# Designing a minibinder against an Skp-like protein

The site on this Skp-like protein poses a problem of mixed chemistry: its helices carry leucines and aromatic rings interspersed with charged and polar groups. A binder must cover the oily patches without burying polar atoms that lack partners. All structures and binding outcomes here were predicted by a model, and none was measured in an experiment.

Target sequence: MRKFTQFVLITAAIMAAPSAFAEMKIAVLNYQMALLESDAAKQYAVDAEKKFGPQLNKLKNLERDAKALQDKLVSNGSKMSQGDREKAELDFKQKARDFQFQSKELNESKAAADRDMLKKLKPKLDQAVEETIKKGGYDMVIERGAVVDVKPQYDITRQVIERMNQLR

Starting binder, with two helices: MSKISSRNSKSAKSAFLSFFRTISPIVVRFNRLLPDDDDDDDDDVVDDVLADMASFLFLLDLIF

In silico complex, binder last:
């Protein structure tokens, strides 16, 4: 009966042990959401609207003025003196060049500002992720985009956002 | 600080894309005003807006 007793003991030990040793603590993180939902990213969006809004208004005014000149030339051009028509055509060309130049400057300035902000926030986000992983004892974190679905309790995105908002 | 804590729950993506949502209609309407010729200068404004949007999307990918 020794072989039967050894078989039962070995079988019971296998059934009792495996789940505790095989389990990894895994989290899911939406890295882009954690960055963009941070207070710093939201404040940048507010500040960018203030900084670039006037330049957007200038473009809107240039477009409106150019349209008014075009409408005048199309609807009343034959009734205008040659001098008045030539001035309206010159004014339209000037508006078009101003629009092209100012839209290019605005786009370049906004792109540079966006790039600068993302580069400044990335280290804070990486620190917040590292600290959240350490605090939670996670062995692996998977990007949300690589996961078909996940239960909410495994998603640490909100904890990372909260930690990021605490960092100075 | 108080401005962003209580009122603004805009989607993060929409907050960063709001610039392109504002400028795109203006540029499109302006491009319709320009003479219909083959001068590349006429398309630079549309190309600049597209390049700026692409640059923003590239930076988002760089984060990940």
């Amino acid at each position: 009966m020794r072989k039967f007793t050894q078989f039962v003991l070995i079988t019971a030990a296998i059934m009792a042990a495996p789940s505790a040793f095989a389990e990894m603590k895994i989290a899911v993180l939406n890295y882009q959401m954690a960055l963009l939902e941070s207070d710093a990213a939201k404040q940048y969006a507010v500040d960018a609207e203030k900084k670039f809004g006037p330049q957007l208004n200038k473009l809107k005014n240039l477009e409106r003025d150019a349209k008014a000149l075009q409408d005048k030339l199309v609807s009343n051009g034959s009734k205008m003196s040659q001098g008045d028509r030539e001035k309206a055509e010159l004014d339209f060309k000037q508006k078009a060049r101003d629009f092209q130049f100012q839209s290019k400057e605005l786009n370049e300035s906004k792109a540079a500002a966006d790039r600068d902000m993302l580069k400044k926030l990335k280290p804070k986000l990486d620190q917040a992720v590292e600290e959240t992983i350490k605090k939670g004892g996670y062995d692996m974190v998977i990007e949300r985009g690589a996961v078909v679905d996940v239960k909410p309790q495994y998603d640490i995105t909100r904890q990372v956002i909260e930690r990021m908002n605490q960092l100075r | 600080m108080s401005k962003i804590s209580s009122r603004n729950s805009k989607s993060a993506k929409s907050a960063f894309l709001s610039f392109f949502r504002t400028i795109s209609p203006i540029v499109v309407r302006f491009n319709r005003l320009l003479p219909d010729d083959d001068d590349d200068d006429d398309d630079d404004v549309v190309d600049d807006v597209l390049a700026d949007m692409a640059s923003f999307l590239f930076l988002l990918d760089l984060i990940f």

Each round made two edits to the incumbent, meaning the best binder so far, and was judged against it.

## Round 1: D52->N and F64->P

Binder D52, in helix 2, lay against target N107 and A111, while the terminal F64 touched target Y31 and Q32. The pair was predicted to strengthen binding and became the incumbent. N52 kept the A111 contact and hydrogen-bonded to N107, whereas P64 had no lasting partner. A neutral amide, able to donate as well as accept, may suit N107 better than a carboxylate.

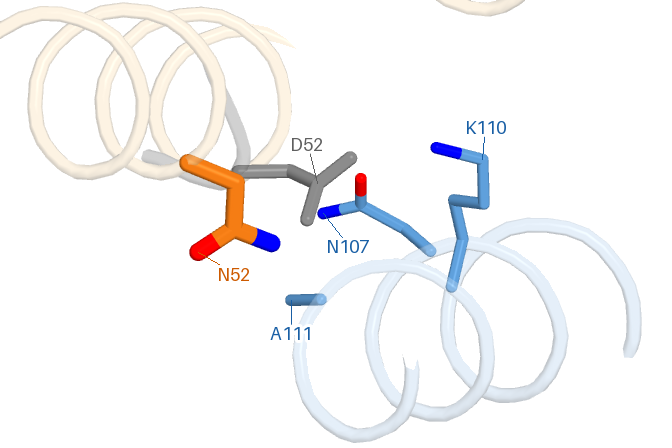
D52->N near target N107, K110 and A111, with the old side chain gray, the new one orange and target residues blue. The close-ups each come from a single predicted structure, whose polar contacts are dashed; only those that persist from model to model count as bonds in the text.

## Round 2: S55->E and I63->L

In binder helix 2, S55 had no regular partner and I63 touched target Y31. Predicted binding strengthened, and both edits were kept. E55 formed a salt bridge with target R115. L63 nestled among target Y31, Q32, L35 and K122, with a backbone hydrogen bond to K122. Charge pairing and a snugger fit could both have helped.

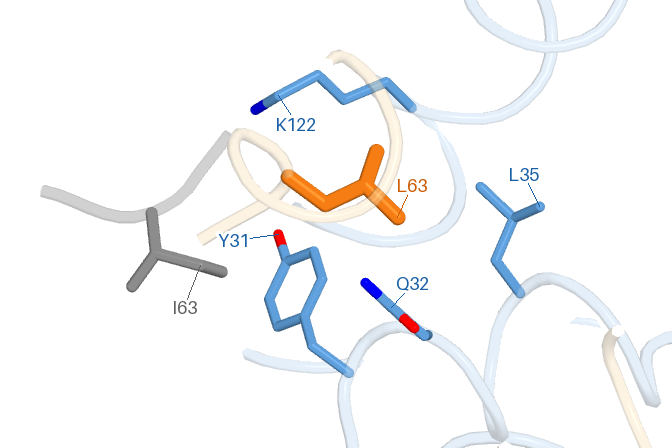
I63->L near target Y31, Q32, L35 and K122, with the old binder overlaid on the new pose.

## Round 3: F20->L and V45->A

Binder F20, in helix 1, grazed target N107 and D114; V45, in helix 2, rested against target S103. The edits were predicted to weaken binding greatly and were dropped. L20 lost touch with the target, A45 only brushed it, and binder F16 lost target Y44 and M117. The smaller side chains may have loosened the surrounding packing.

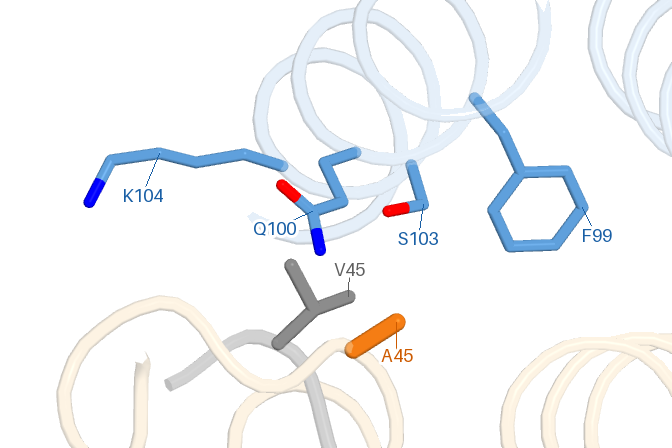
V45->A near target F99, Q100, S103 and K104.

## Round 4: N52->Q and L60->M

Binder N52 hydrogen-bonded to target N107, and L60, also in helix 2, sat against target Q32, L36 and L118. Modelled binding weakened, so the incumbent stayed. M60 kept leucine's partners, but Q52 touched N107 without the hydrogen bond. Its extra methylene may have misplaced the amide, although methionine's flexibility could also have carried a cost.

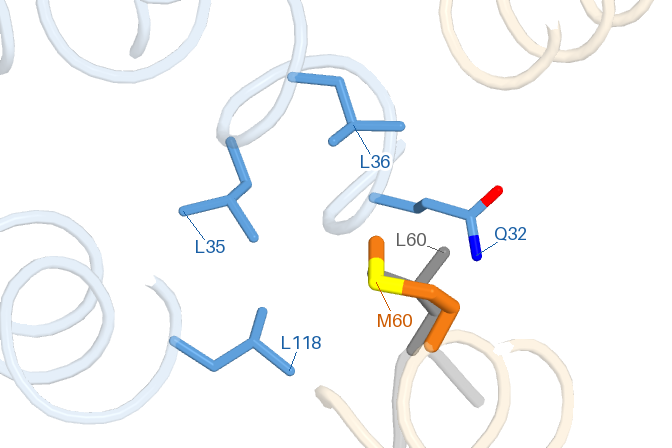
L60->M near target Q32, L35, L36 and L118.

## Round 5: F16->L and F30->N

Both rings belonged to binder helix 1. F16 touched target L36, A41, Y44, A45 and M117, and F30 touched target E63, A66, A96 and F99. Predicted binding weakened sharply, and the variant was discarded. The model could not place it reliably. Shrinking one hydrophobic anchor while making another polar probably removed too much buried surface.

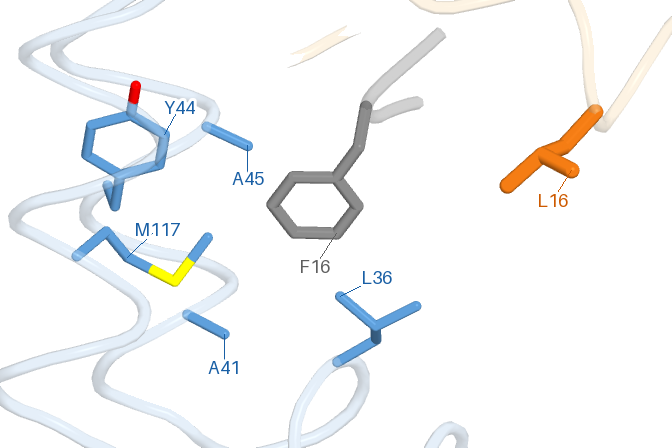
F16->L overlaid on the earlier pose, near target L36, A41, Y44, A45 and M117.

## Round 6: I4->A and I26->T

Binder I4, in the N-terminal loop, had no consistent partner, while I26, in helix 1, lay among target L59, K60 and F99. The prediction was much weaker binding, and neither edit was kept. No dependable pose emerged. Threonine is branched like isoleucine but smaller and polar, probably a poor match for this oily patch.

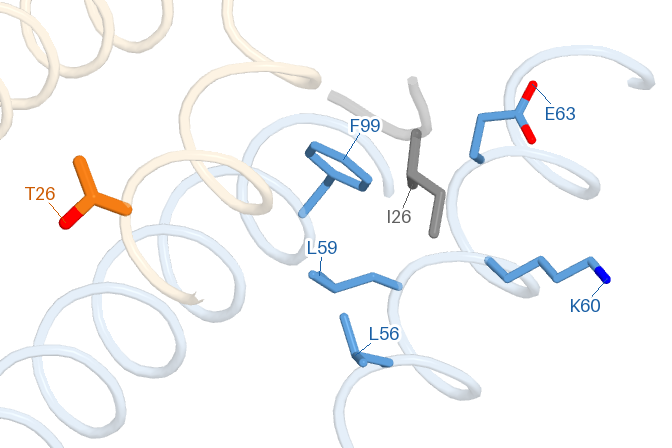
I26->T overlaid on the earlier pose, near target L59, K60 and F99.

## Round 7: S2->Y and I26->Y

Binder S2 was a loop residue without a settled contact; I26 still met target L59, K60 and F99. This pair was rejected, with binding predicted to weaken severely. Its placement was uncertain. Tyrosine may be too bulky where threonine was too small and polar, though neither was tested alone.

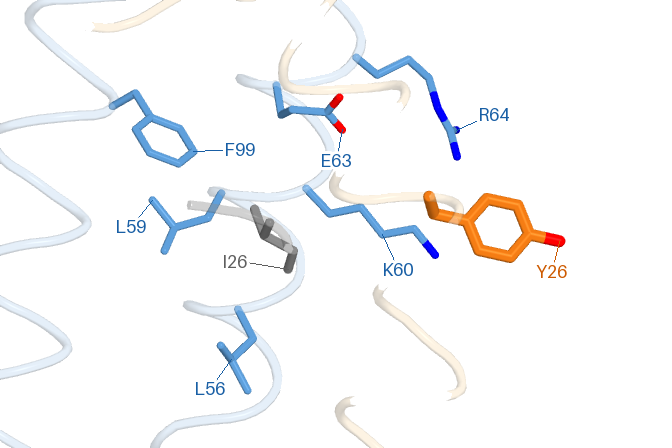
I26->Y overlaid on the earlier pose, near target L59, K60 and F99.

## Round 8: I4->V and L33->S

Binder I4 had no fixed partner. L33, at the end of helix 1, touched target A66, K67, Q70 and F92. Computed binding became far weaker, leaving the incumbent in place. No trustworthy complex was found. The likelier cause was serine, which cannot cover A66 and F92 as leucine did.

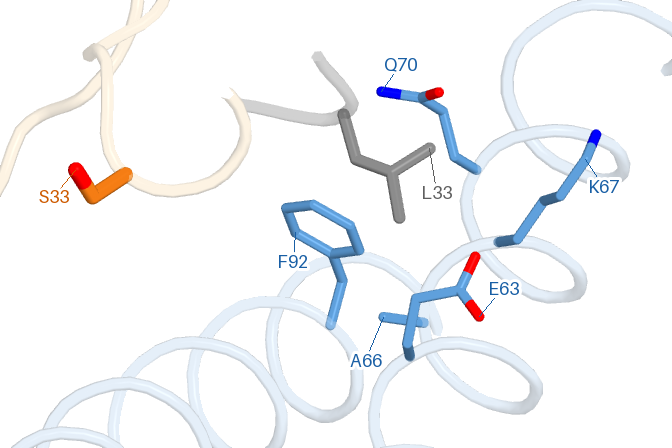
L33->S overlaid on the earlier pose, near target A66, K67, Q70 and F92.

## Round 9: I4->L and R7->K

Neither of these binder loop residues held a persistent target contact. Predicted binding was essentially unchanged, and the incumbent remained. L4 and K7 found no partners either, as might be expected of conservative swaps in a loose segment.

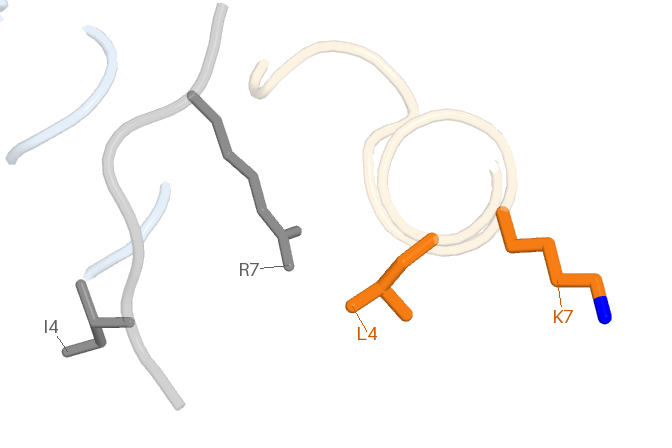
I4->L and R7->K, with the old binder overlaid on the new pose and no target residue close enough to draw.

## Round 10: S9->N and F20->Y

In binder helix 1, S9 brushed target N30 and Q32, and F20 skimmed target N107 and D114. Together the edits were predicted to strengthen binding, giving a new incumbent. N9 hydrogen-bonded to N30 and Q32, and Y20 to D114. Each probably supplied the reach to turn a near miss into a polar bond, with tyrosine preserving the ring.

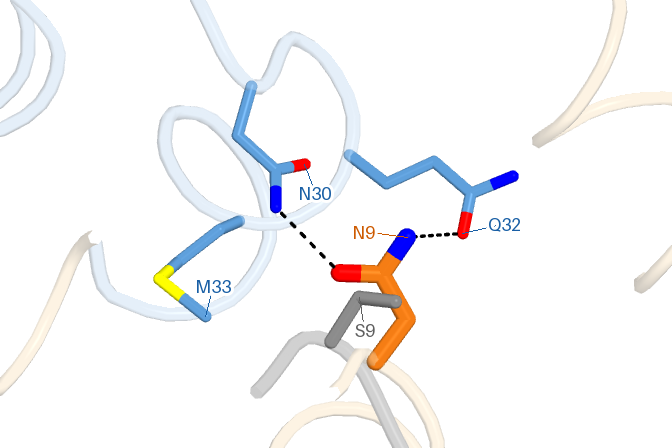
S9->N near target N30, Q32 and M33.

## Round 11: S5->A and I26->T

Binder loop residue S5 hydrogen-bonded to target D155, and I26 touched target L59, K60 and F99. Binding was predicted to weaken substantially, so both edits were dropped. The pose shifted, neither new residue held a contact, and binder N9 lost its hydrogen bonds. A second large loss involving threonine pointed toward position 26.

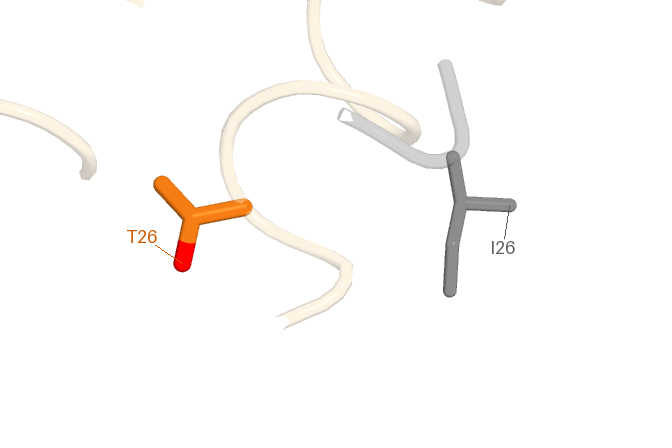
I26->T, with the old binder overlaid on the new pose and no target residue close enough to draw.

## Round 12: S24->A and V27->E

In binder helix 1, S24 had no stable partner and V27 leaned against target F99. The model predicted much weaker binding, and the incumbent stood. A24 stayed out of contact, while E27 kept F99 and hydrogen-bonded to target S103 and N107. Those bonds may not have repaid the cost of burying a charge, and binder N9 again lost its own.

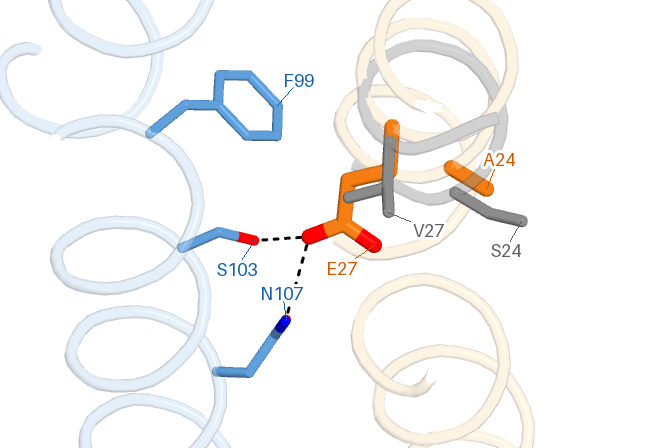
V27->E and S24->A, with target F99, S103 and N107.

## Round 13: S2->T and I4->A

In this incumbent's loop, S2 grazed target P152 and I4 touched target M33 and E37. Predicted binding hardly moved, and the edits were not adopted. Neither new residue kept a contact, suggesting that these contacts mattered little and that I26->T drove the loss in round 6.

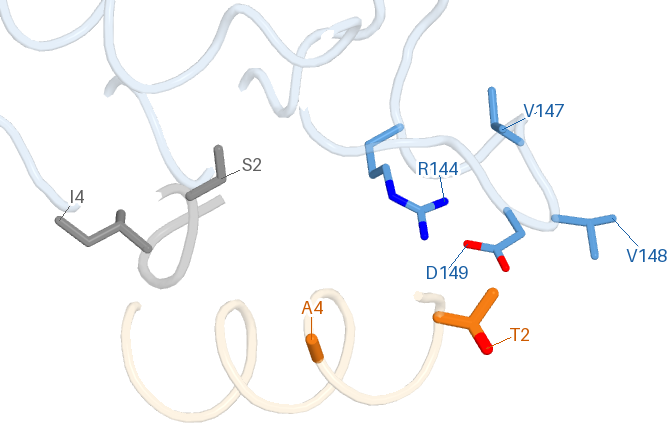
I4->A and S2->T with target R144, V147, V148 and D149, the old binder overlaid on the new pose.

## Round 14: I23->W and V27->L

In binder helix 1, I23 met target L56 and L59, and V27 met target F99. The pair was predicted to weaken binding greatly and was set aside. L27 retained F99, and W23 additionally reached target S103, L106 and N107, but binder Y20 lost its bond to target D114. The added bulk probably crowded the interface.

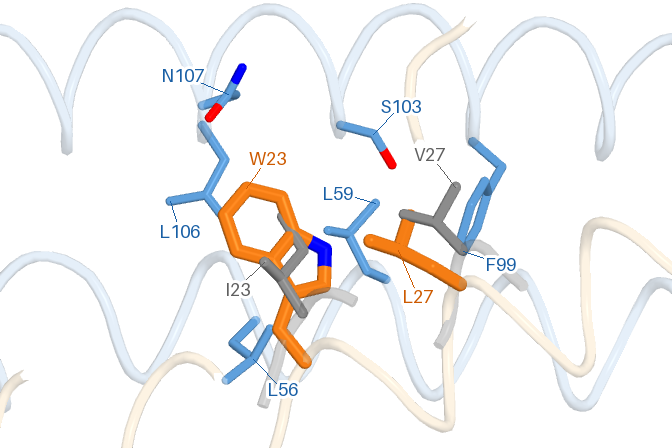
I23->W and V27->L near target L56, L59, F99, S103, L106 and N107.

## Round 15: A12->L and V49->T

Binder A12, in helix 1, touched target L36; V49, in helix 2, touched target N107. Weaker binding was predicted, and the incumbent held. L12 added target M33 and E37, and T49 hydrogen-bonded to N107. However, binder N9 lost target Q32 and binder K13 lost L36, so leucine may have displaced its neighbours.

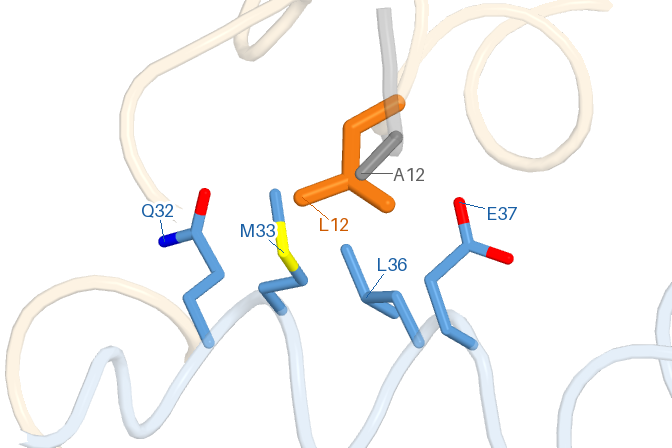
A12->L near target Q32, M33, L36 and E37.

## Round 16: S5->A and F19->L

Binder S5 bonded to target D155, and F19, in helix 1, touched target F52, L56, L106, N107 and K110. Modelled binding stayed about level, so the incumbent was retained. A5 lost the bond, while L19 kept every partner except N107. Leucine apparently covered enough of this patch, and the tolerance of A5 further implicated I26->T in round 11.

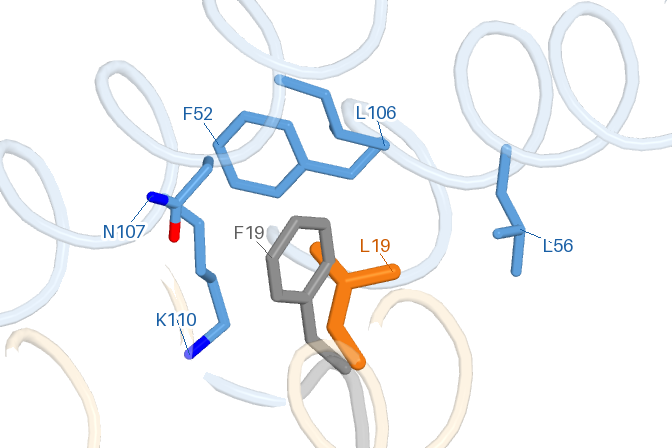
F19->L near target F52, L56, L106, N107 and K110.

## What the target wants

The best design came from round 10 and carried D52->N, F64->P, S55->E, I63->L, S9->N and F20->Y. It was predicted to bind far more strongly than the start, with a confidently modelled interface.

Final sequence: MSKISSRNNKSAKSAFLSFYRTISPIVVRFNRLLPDDDDDDDDDVVDDVLANMAEFLFLLDLLP

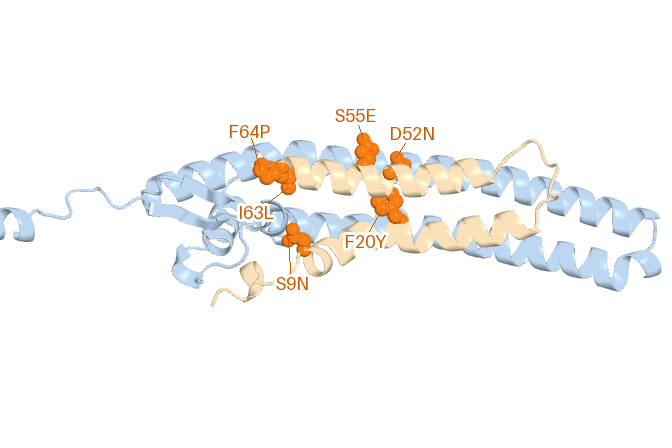
The final complex, with the target pale blue, the binder pale orange and side chains changed from the start as orange spheres.

The predictions favor a hydrophobic stripe along binder helix 1: rings at 16 and 30, phenylalanine or leucine at 19, and medium aliphatic side chains at 23, 26, 27 and 33. These cover the target from L36 and Y44 through L56 and L59 to F92 and F99. Binder helix 2 adds F56, L59 and L60 against target L118, and L63 beside target Y31.

Around that core, they favor polar groups of matching reach: binder N9 for target N30 and Q32, Y20 for target D114, N52 for target N107, and E55 for target R115. The binder's N-terminal loop tolerated several substitutions.

They disfavor polar replacements in the stripe, shrinking binder positions 20 and 45 together, and extra bulk at 12, 23 or 26. Because edits came in pairs, these assignments remain inferences. New contacts that came at the expense of existing ones repeatedly accompanied weaker predicted binding.